Student: The target is an Agrobacterium helix-turn-helix domain protein.

Target sequence: MLNIETMERPKRSGRTIDQQIGAAVRDTRKARGMSQTELGNHIHVTFQQVQKYEKGTNRVAVSTLLDICRALDVAPIDILAGLVDPDQKTEMSDILQENKLLRDRLTRIRDFIASQG

Starting minibinder sequence: SEEVALLYLRALASANELVARALSSGGPAQEELEKLAEEFLAGEKQMIAQGEPPTSPEERTEMFVEHVEDNRDKAEKYIN

Predicted starting complex, target first:
């Protein structure tokens, strides 16, 4: 029998995905020595909005994440890689590896088609 | 201004050490703190103008304190 209260309490850090993304942005920004005001200037938002992004109370849209990554001079994977729950690391690794394999297959098919021209 | 004074009072009520030290030092330290407070109020007005809902007094205090802490080097520049 499922216990809804148990299902509602995350075990890892008590943080949502939005909170984890925000924390990764904050850590990366601080590592670069950039203030919330400076980041906000780069992505055209107030430093209050940056605070809300970093706390996860305002969700970071993908387009905003890309702007943040350009401002911080990092790749999006540098922000996202730290989100994998250690207990679920193998599942995520398998998904990422399958994605790479599929992309490699598509590239080979594309190259083969081009060579038949 | 009255808005700045209210930010200070709420930050002091939350026992923020950096705000307390800057106000106690006075002079240039207080001037730097005042710049941060004015920046906070200006950004808040911009967010409201853009349609963000009003922030609770408690959240405003947390956000102001975080702004001061994020600019700690400016806030501490003139403090012992």
């Amino acid at each position: 029998m499922l216990n809804i209260e148990t299902m509602e309490r995350p075990k890892r850090s008590g943080r949502t995905i939005d909170q984890q993304i925000g924390a990764a942005v904050r850590d990366t920004r601080k590592a670069r020595g950039m203030s919330q005001t400076e980041l906000g200037n780069h992505i055209h938002v107030t430093f209050q909005q940056v605070q809300k992004y970093e706390k996860g109370t305002n969700r970071v849209a993908v387009s905003t994440l890309l702007d943040i990554c350009r401002a911080l001079d990092v790749a999006p994977i540098d922000i996202l890689a730290g989100l994998v729950d250690p207990d679920q690391k193998t599942e995520m690794s398998d998904i990422l590896q399958e994605n790479k394999l599929l992309r490699d297959r598509l590239t080979r098919i594309r190259d083969f088609i081009a060579s038949q021209g | 201004s009255e808005e700045v004074a209210l930010l200070y009072l709420r930050a002091l009520a939350s026992a923020n050490e950096l705000v307390a030290r800057a106000l106690s030092s006075g002079g240039p330290a207080q001037e730097e703190l005042e710049k941060l407070a004015e920046e906070f109020l200006a950004g808040e007005k911009q967010m409201i103008a853009q349609g963000e809902p009003p922030t609770s007094p408690e959240e405003r205090t947390e956000m102001f304190v975080e702004h001061v802490e994020d600019n700690r080097d400016k806030a501490e520049k003139y403090i012992n």

Tutor: Each effect is judged from a predicted interface, so structures and outcomes alike are computed, not measured.

Student: The binder's Met63, in helix 4, rests against the target's Gln48, Gln51 and Lys52, and its backbone hydrogen-bonds to Gln51. What does M63L do?

Tutor: It underperforms in silico, so the starting design remains the current lead. The variant cannot be placed reliably on the target, which leaves its contacts unknown. Leucine is also hydrophobic, so the site may need methionine's longer, unbranched shape.

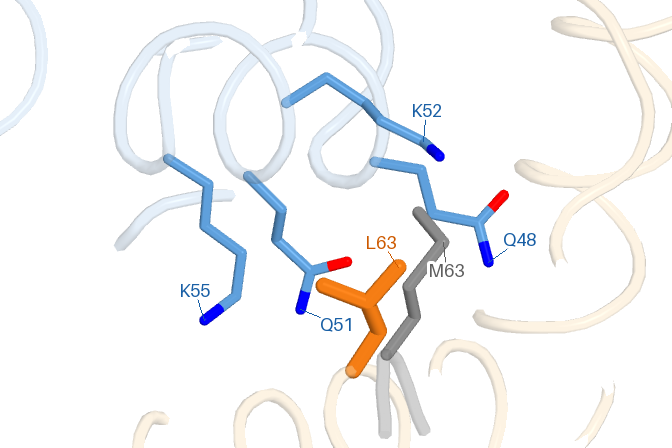
M63L is shown with the old side chain in gray, the new one in orange, and the target's Gln48, Gln51, Lys52 and Lys55 in blue. Here and below, any dashes link polar atoms that lie close in one sampled model; only those that persist from model to model count as bonds in the text.

Student: Glu44, in the binder's helix 3, only grazes the target's Gln48. How does E44V fare?

Tutor: The change is expected to hurt and is dropped. No dependable binding pose emerges, and such a faint original contact explains little. Glutamate may matter for its negative charge or for supporting the helix.

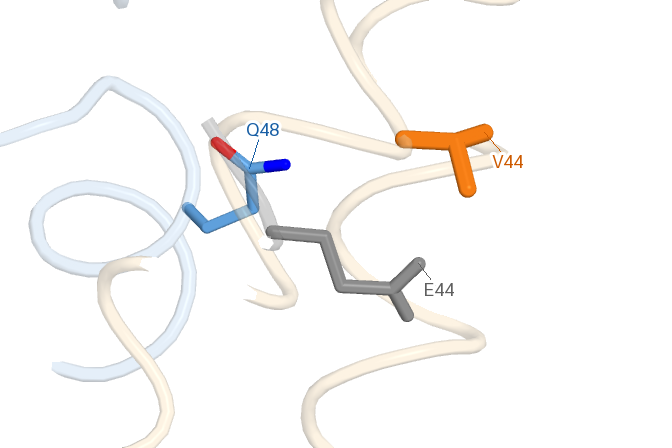
The E44V variant is laid onto the earlier design's pose, beside the target's Gln48.

Student: What about E44Y, which puts an aromatic ring at that same spot near the target's Gln48?

Tutor: This variant also underperforms the current lead in silico, and its placement is uncertain. Valine and tyrosine differ greatly in shape but both remove the charge, which hints that the acidic group is useful.

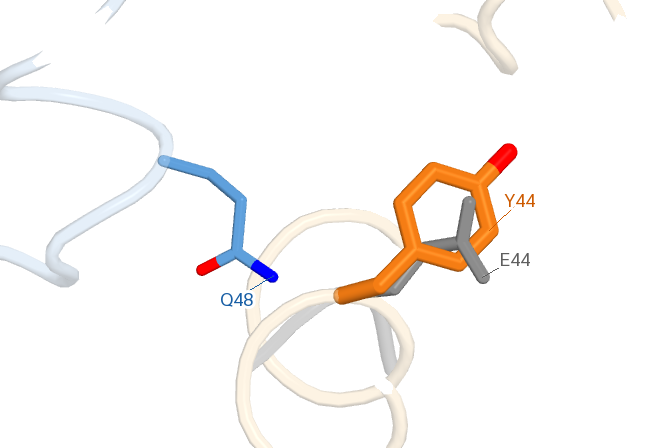
E44Y is shown with the target's Gln48.

Student: The binder's Gln46, also in helix 3, lies against the target's Thr46. What happens with Q46I?

Tutor: The modelled interface improves, and this variant becomes the current lead. Ile46 still meets Thr46, while the neighbouring binder residue Met47 gains a contact with the target's Gln49. Threonine carries a methyl group, and isoleucine plausibly offers it a better nonpolar partner than glutamine does.

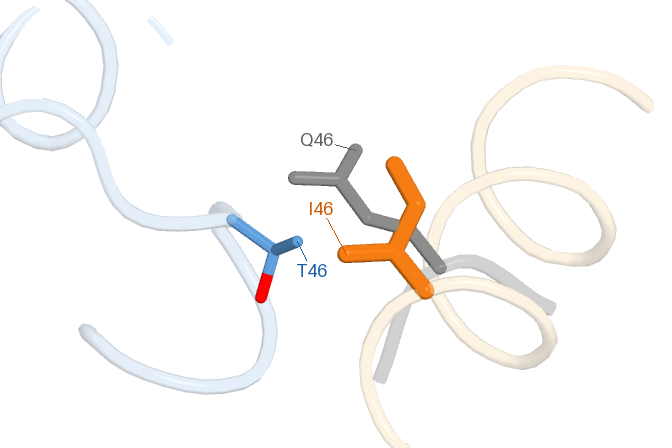
Q46I is shown beside the target's Thr46.

Student: Ala15 sits in a binder loop and makes no lasting contact with the target. Does A15G matter?

Tutor: It outperforms the current lead in silico, so it is carried forward with Q46I. Gly15 has no consistent target contact either, so contacts don't explain the gain. Glycine allows backbone angles that are difficult for alanine, which might ease the loop.

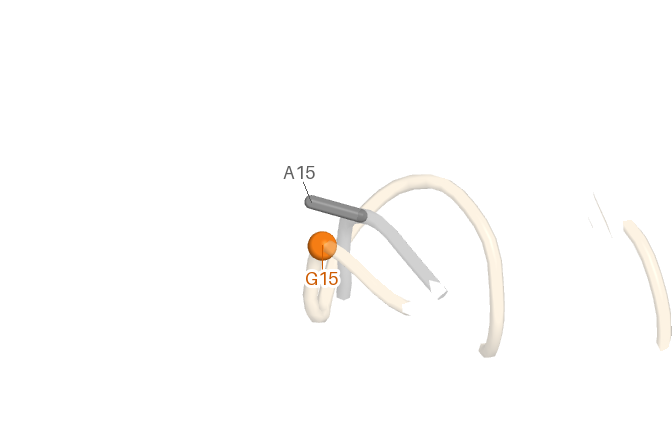
A15G is shown with no target residue close enough to be drawn.

Student: Asn71, in the binder's helix 4, lightly brushes the target's Ser35 and Thr37. What does N71T do?

Tutor: The modelled interface deteriorates sharply, and Asn71 stays. Thr71 holds no regular contact with the target. Its branching next to the backbone may suit the helix poorly, but the small loss of contact hardly accounts for so large an effect.

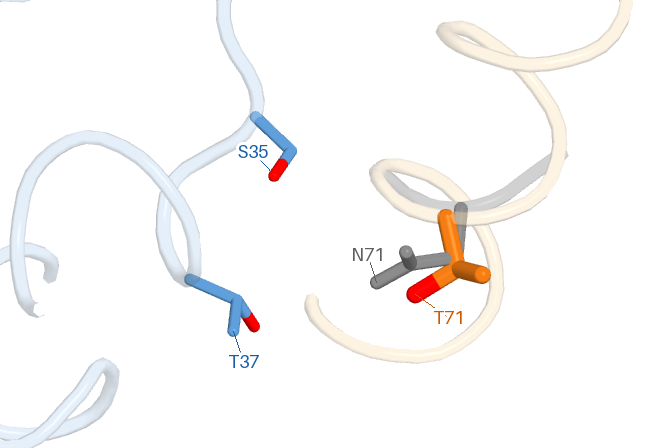
N71T is shown with the target's Ser35 and Thr37.

Student: M63G removes the binder side chain that lies against the target's Gln48, Gln51 and Lys52. What is the prediction?

Tutor: It is expected to hurt a great deal and is not kept. Gly63 retains the backbone hydrogen bond to Gln51, but the side-chain packing disappears, and the binder's Met47 loses contact with the target's Thr46. The backbone bond alone seems insufficient to seat this region.

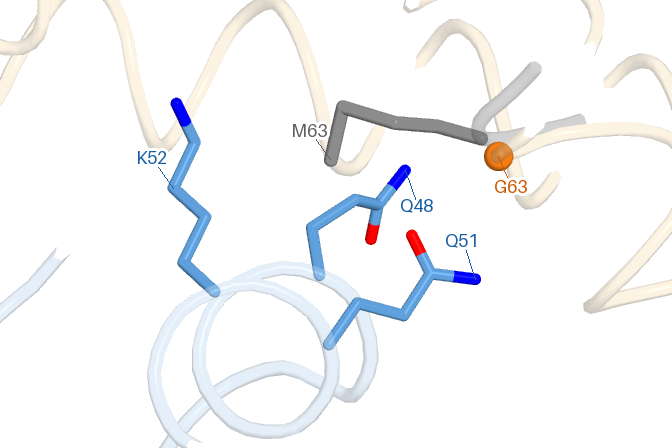
M63G is shown among the target's Gln48, Gln51 and Lys52.

Student: And M63Q, which offers those three target residues a polar side chain about as long as methionine?

Tutor: It underperforms by a wide margin in silico, with no trustworthy pose to inspect. Taken with leucine and glycine, this suggests that the position needs reach, flexibility and nonpolar character together. The current lead keeps Met63.

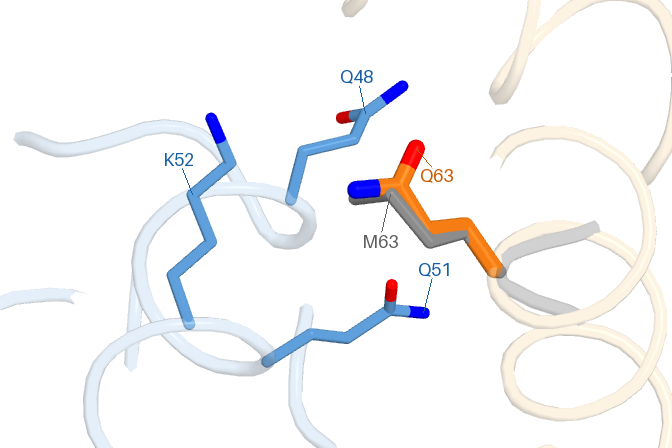
M63Q is shown with the target's Gln48, Gln51 and Lys52.

Student: Glu66, in the binder's helix 4, forms salt bridges with the target's Arg26 and Lys55. It also hydrogen-bonds to Gln36, leans on Gln36 and Gln51, and sits near the like-charged Glu54. How does E66N fare?

Tutor: The modelled interface deteriorates markedly, so Glu66 stays. Asn66 keeps the Gln36 hydrogen bond and the Gln51 contact but loses both salt bridges. The binder's Glu62 pairs with the target's Lys55 instead. Apparently neither that pairing nor relief from Glu54's repulsion makes up for a shorter, neutral side chain.

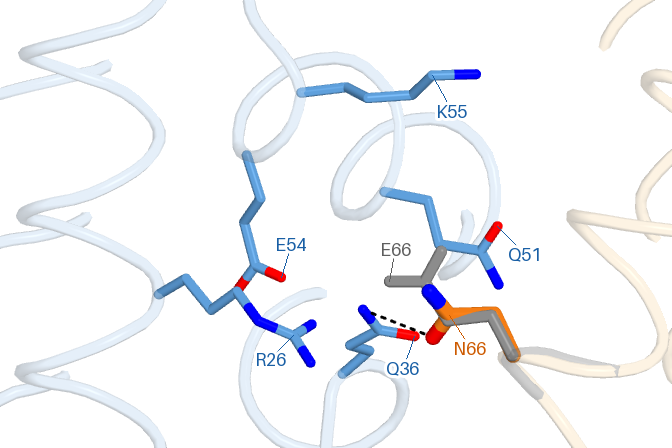
E66N is shown with the target's Arg26, Gln36, Gln51, Glu54 and Lys55.

Student: The binder's Met47, in helix 3, lies across the target's Thr46, Gln48, Gln49 and Lys52. What is the effect of M47H?

Tutor: The change is expected to hurt considerably, so the current lead keeps Met47. The variant's position on the target is too uncertain to reveal its contacts. A rigid, polar histidine ring probably cannot follow the carbon-rich parts of those target side chains as a flexible methionine can.

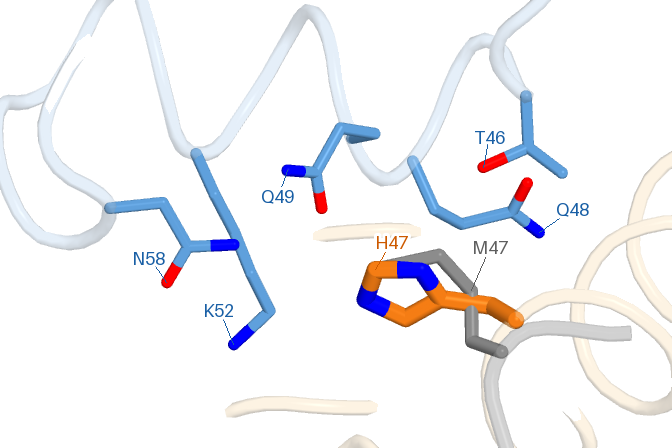
M47H is shown with the target's Thr46, Gln48, Gln49, Lys52 and Asn58.

Student: Back at the binder's Asn71, which skims the target's Ser35 and Thr37, what comes of N71K?

Tutor: In silico it badly underperforms the current lead and is set aside. Lys71 only grazes Thr37, although the binder's Lys74 gains a salt bridge with the target's Glu38. Both replacements lose the light touch on Ser35, so a compact amide may fit best here, though the contacts give no firm explanation.

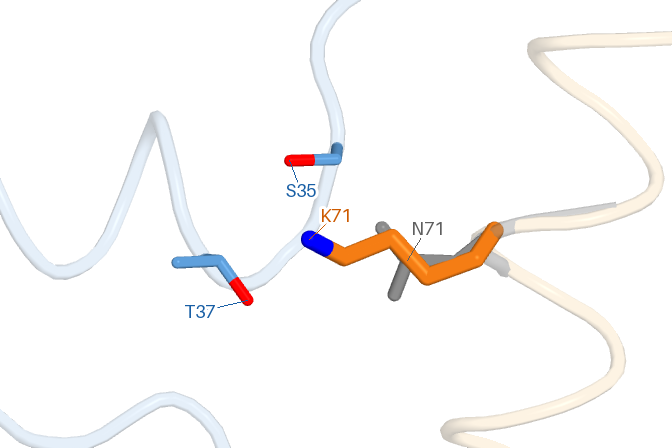
N71K is shown with the target's Ser35 and Thr37.

Student: The binder's Thr55, in a loop, just reaches the target's Lys52. What does T55E do?

Tutor: This change is expected to help, and it joins Q46I and A15G in the current lead. Glu55 itself makes no lasting target contact. Nearby, the binder's Glu52 trades a salt bridge with the target's Lys52 for a hydrogen bond to Gln49, and the binder's Met63 loses its contact with Lys52. The benefit may be indirect, through a shift of the loop, but these contacts don't settle it.

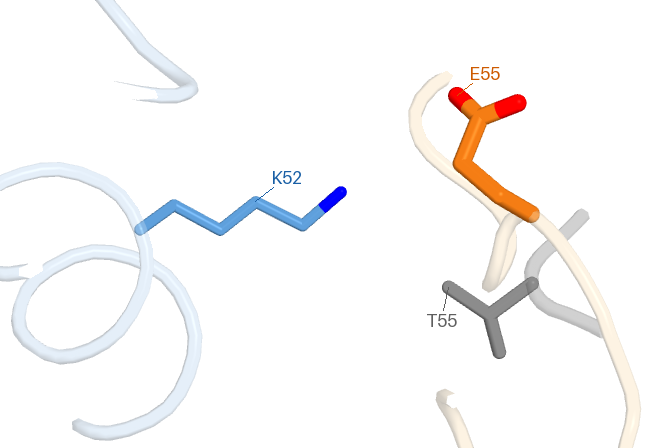
T55E is shown with the target's Lys52.

Student: In the current lead, Glu66 pairs with the target's Lys55, hydrogen-bonds to Gln36 and rests on Gln51, still near Glu54. What about E66D, which keeps the charge on a shorter side chain?

Tutor: It underperforms in silico and is dropped. Asp66 keeps the Gln36 bond, stays near Glu54 and pairs with the target's Arg26, but loses Lys55 and Gln51. The binder's Glu59 takes up Lys55, while its Glu52 leaves the target's Gln49 and, along with Glu55, pairs with Lys52. More salt bridges therefore need not mean a better design. Glutamate's reach probably matters as well as its charge.

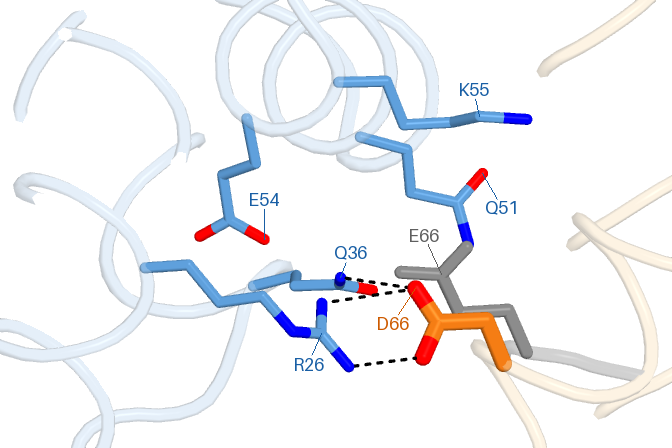
E66D is shown with the target's Arg26, Gln36, Gln51, Glu54 and Lys55.

Student: The binder's Glu44 still makes only glancing contact with the target's Gln48. How does E44N compare?

Tutor: The modelled interface deteriorates severely, so the current lead is unchanged. Asn44 does form a hydrogen bond to Gln48, and the binder's Met63 regains packing against the target's Gln51 and Lys52. The binder's Glu52 switches from the target's Gln49 back to Lys52. As with valine and tyrosine, the lost negative charge is a possible cause, here outweighing the added contacts.

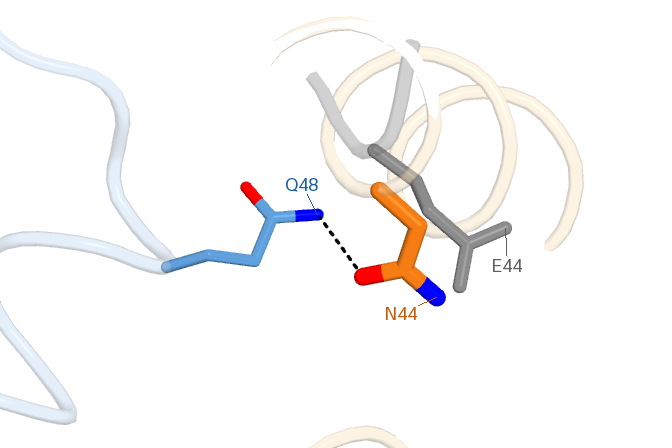
E44N is shown beside the target's Gln48.

Student: Gly43, in the binder's helix 3, is only just in contact with the target's Thr46 and Gln48. What happens with G43D?

Tutor: It is expected to hurt substantially, and Gly43 stays. Asp43 presses against the target's Thr46, Phe47 and Gln48 and hydrogen-bonds to the Phe47 backbone. The binder's Glu52 and Glu55 pair with the target's Lys52, and the bond from Glu52 to Gln49 is lost. Burying a charge in this tight space probably costs more than the contacts return, whereas glycine lets the helix sit close.

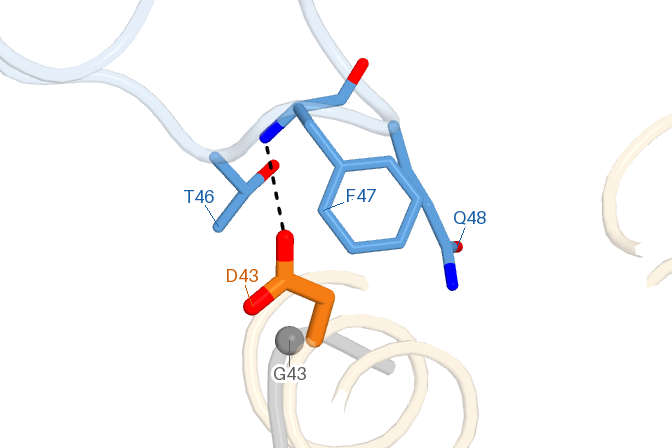
G43D is shown with the target's Thr46, Phe47 and Gln48.

Student: E44K reverses the charge where the binder brushes the target's Gln48. How does it do?

Tutor: It underperforms heavily in silico and is not adopted. No reliable pose is available, but the result fits a preference for negative charge at this position, perhaps because the target presents basic residues such as Lys52 on this face.

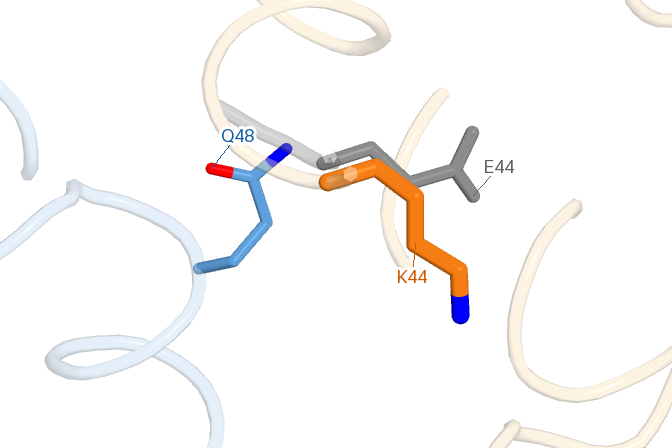
E44K is shown with the target's Gln48.

Student: Which design comes out best overall?

Tutor: The one carrying A15G, Q46I and T55E. It far outperforms the starting design in silico, and its interface is predicted with confidence.

Final sequence: SEEVALLYLRALASGNELVARALSSGGPAQEELEKLAEEFLAGEKIMIAQGEPPESPEERTEMFVEHVEDNRDKAEKYIN

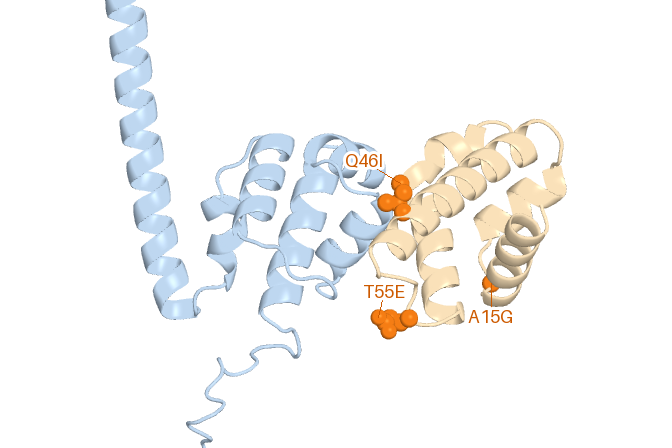
The whole final complex is shown with the target in pale blue, the binder in pale orange, and the side chains that differ from the start as orange spheres.

Student: What does this target want from a binder?

Tutor: The predictions favor nonpolar and aromatic side chains against the target's stretch from Thr46 to Lys52. In the binder's helix 3, Phe40 covers Phe47 and Gln48, Ile46 meets Thr46, and Met47 spans Thr46, Gln48, Gln49 and Lys52. In helix 4, Met63 lies against Gln48 and His67 against Phe47. The backbones of Phe40 and Met63 add hydrogen bonds to Gln48 and Gln51, respectively.

Around that patch they favor acidic binder residues: Glu66 reaching the target's Lys55 and Gln36, Asp70 pairing with Arg29, and Glu52 bonding to Gln49 and Asn58. The roles of Phe40, Glu52, His67 and Asp70 rest on modelled contacts alone.

They also favor the binder's Gly15, Glu44, Glu55 and Asn71, despite little or no direct contact. They disfavor replacing either interface methionine, shortening or neutralizing Glu66, and crowding Gly43's place with a charged side chain.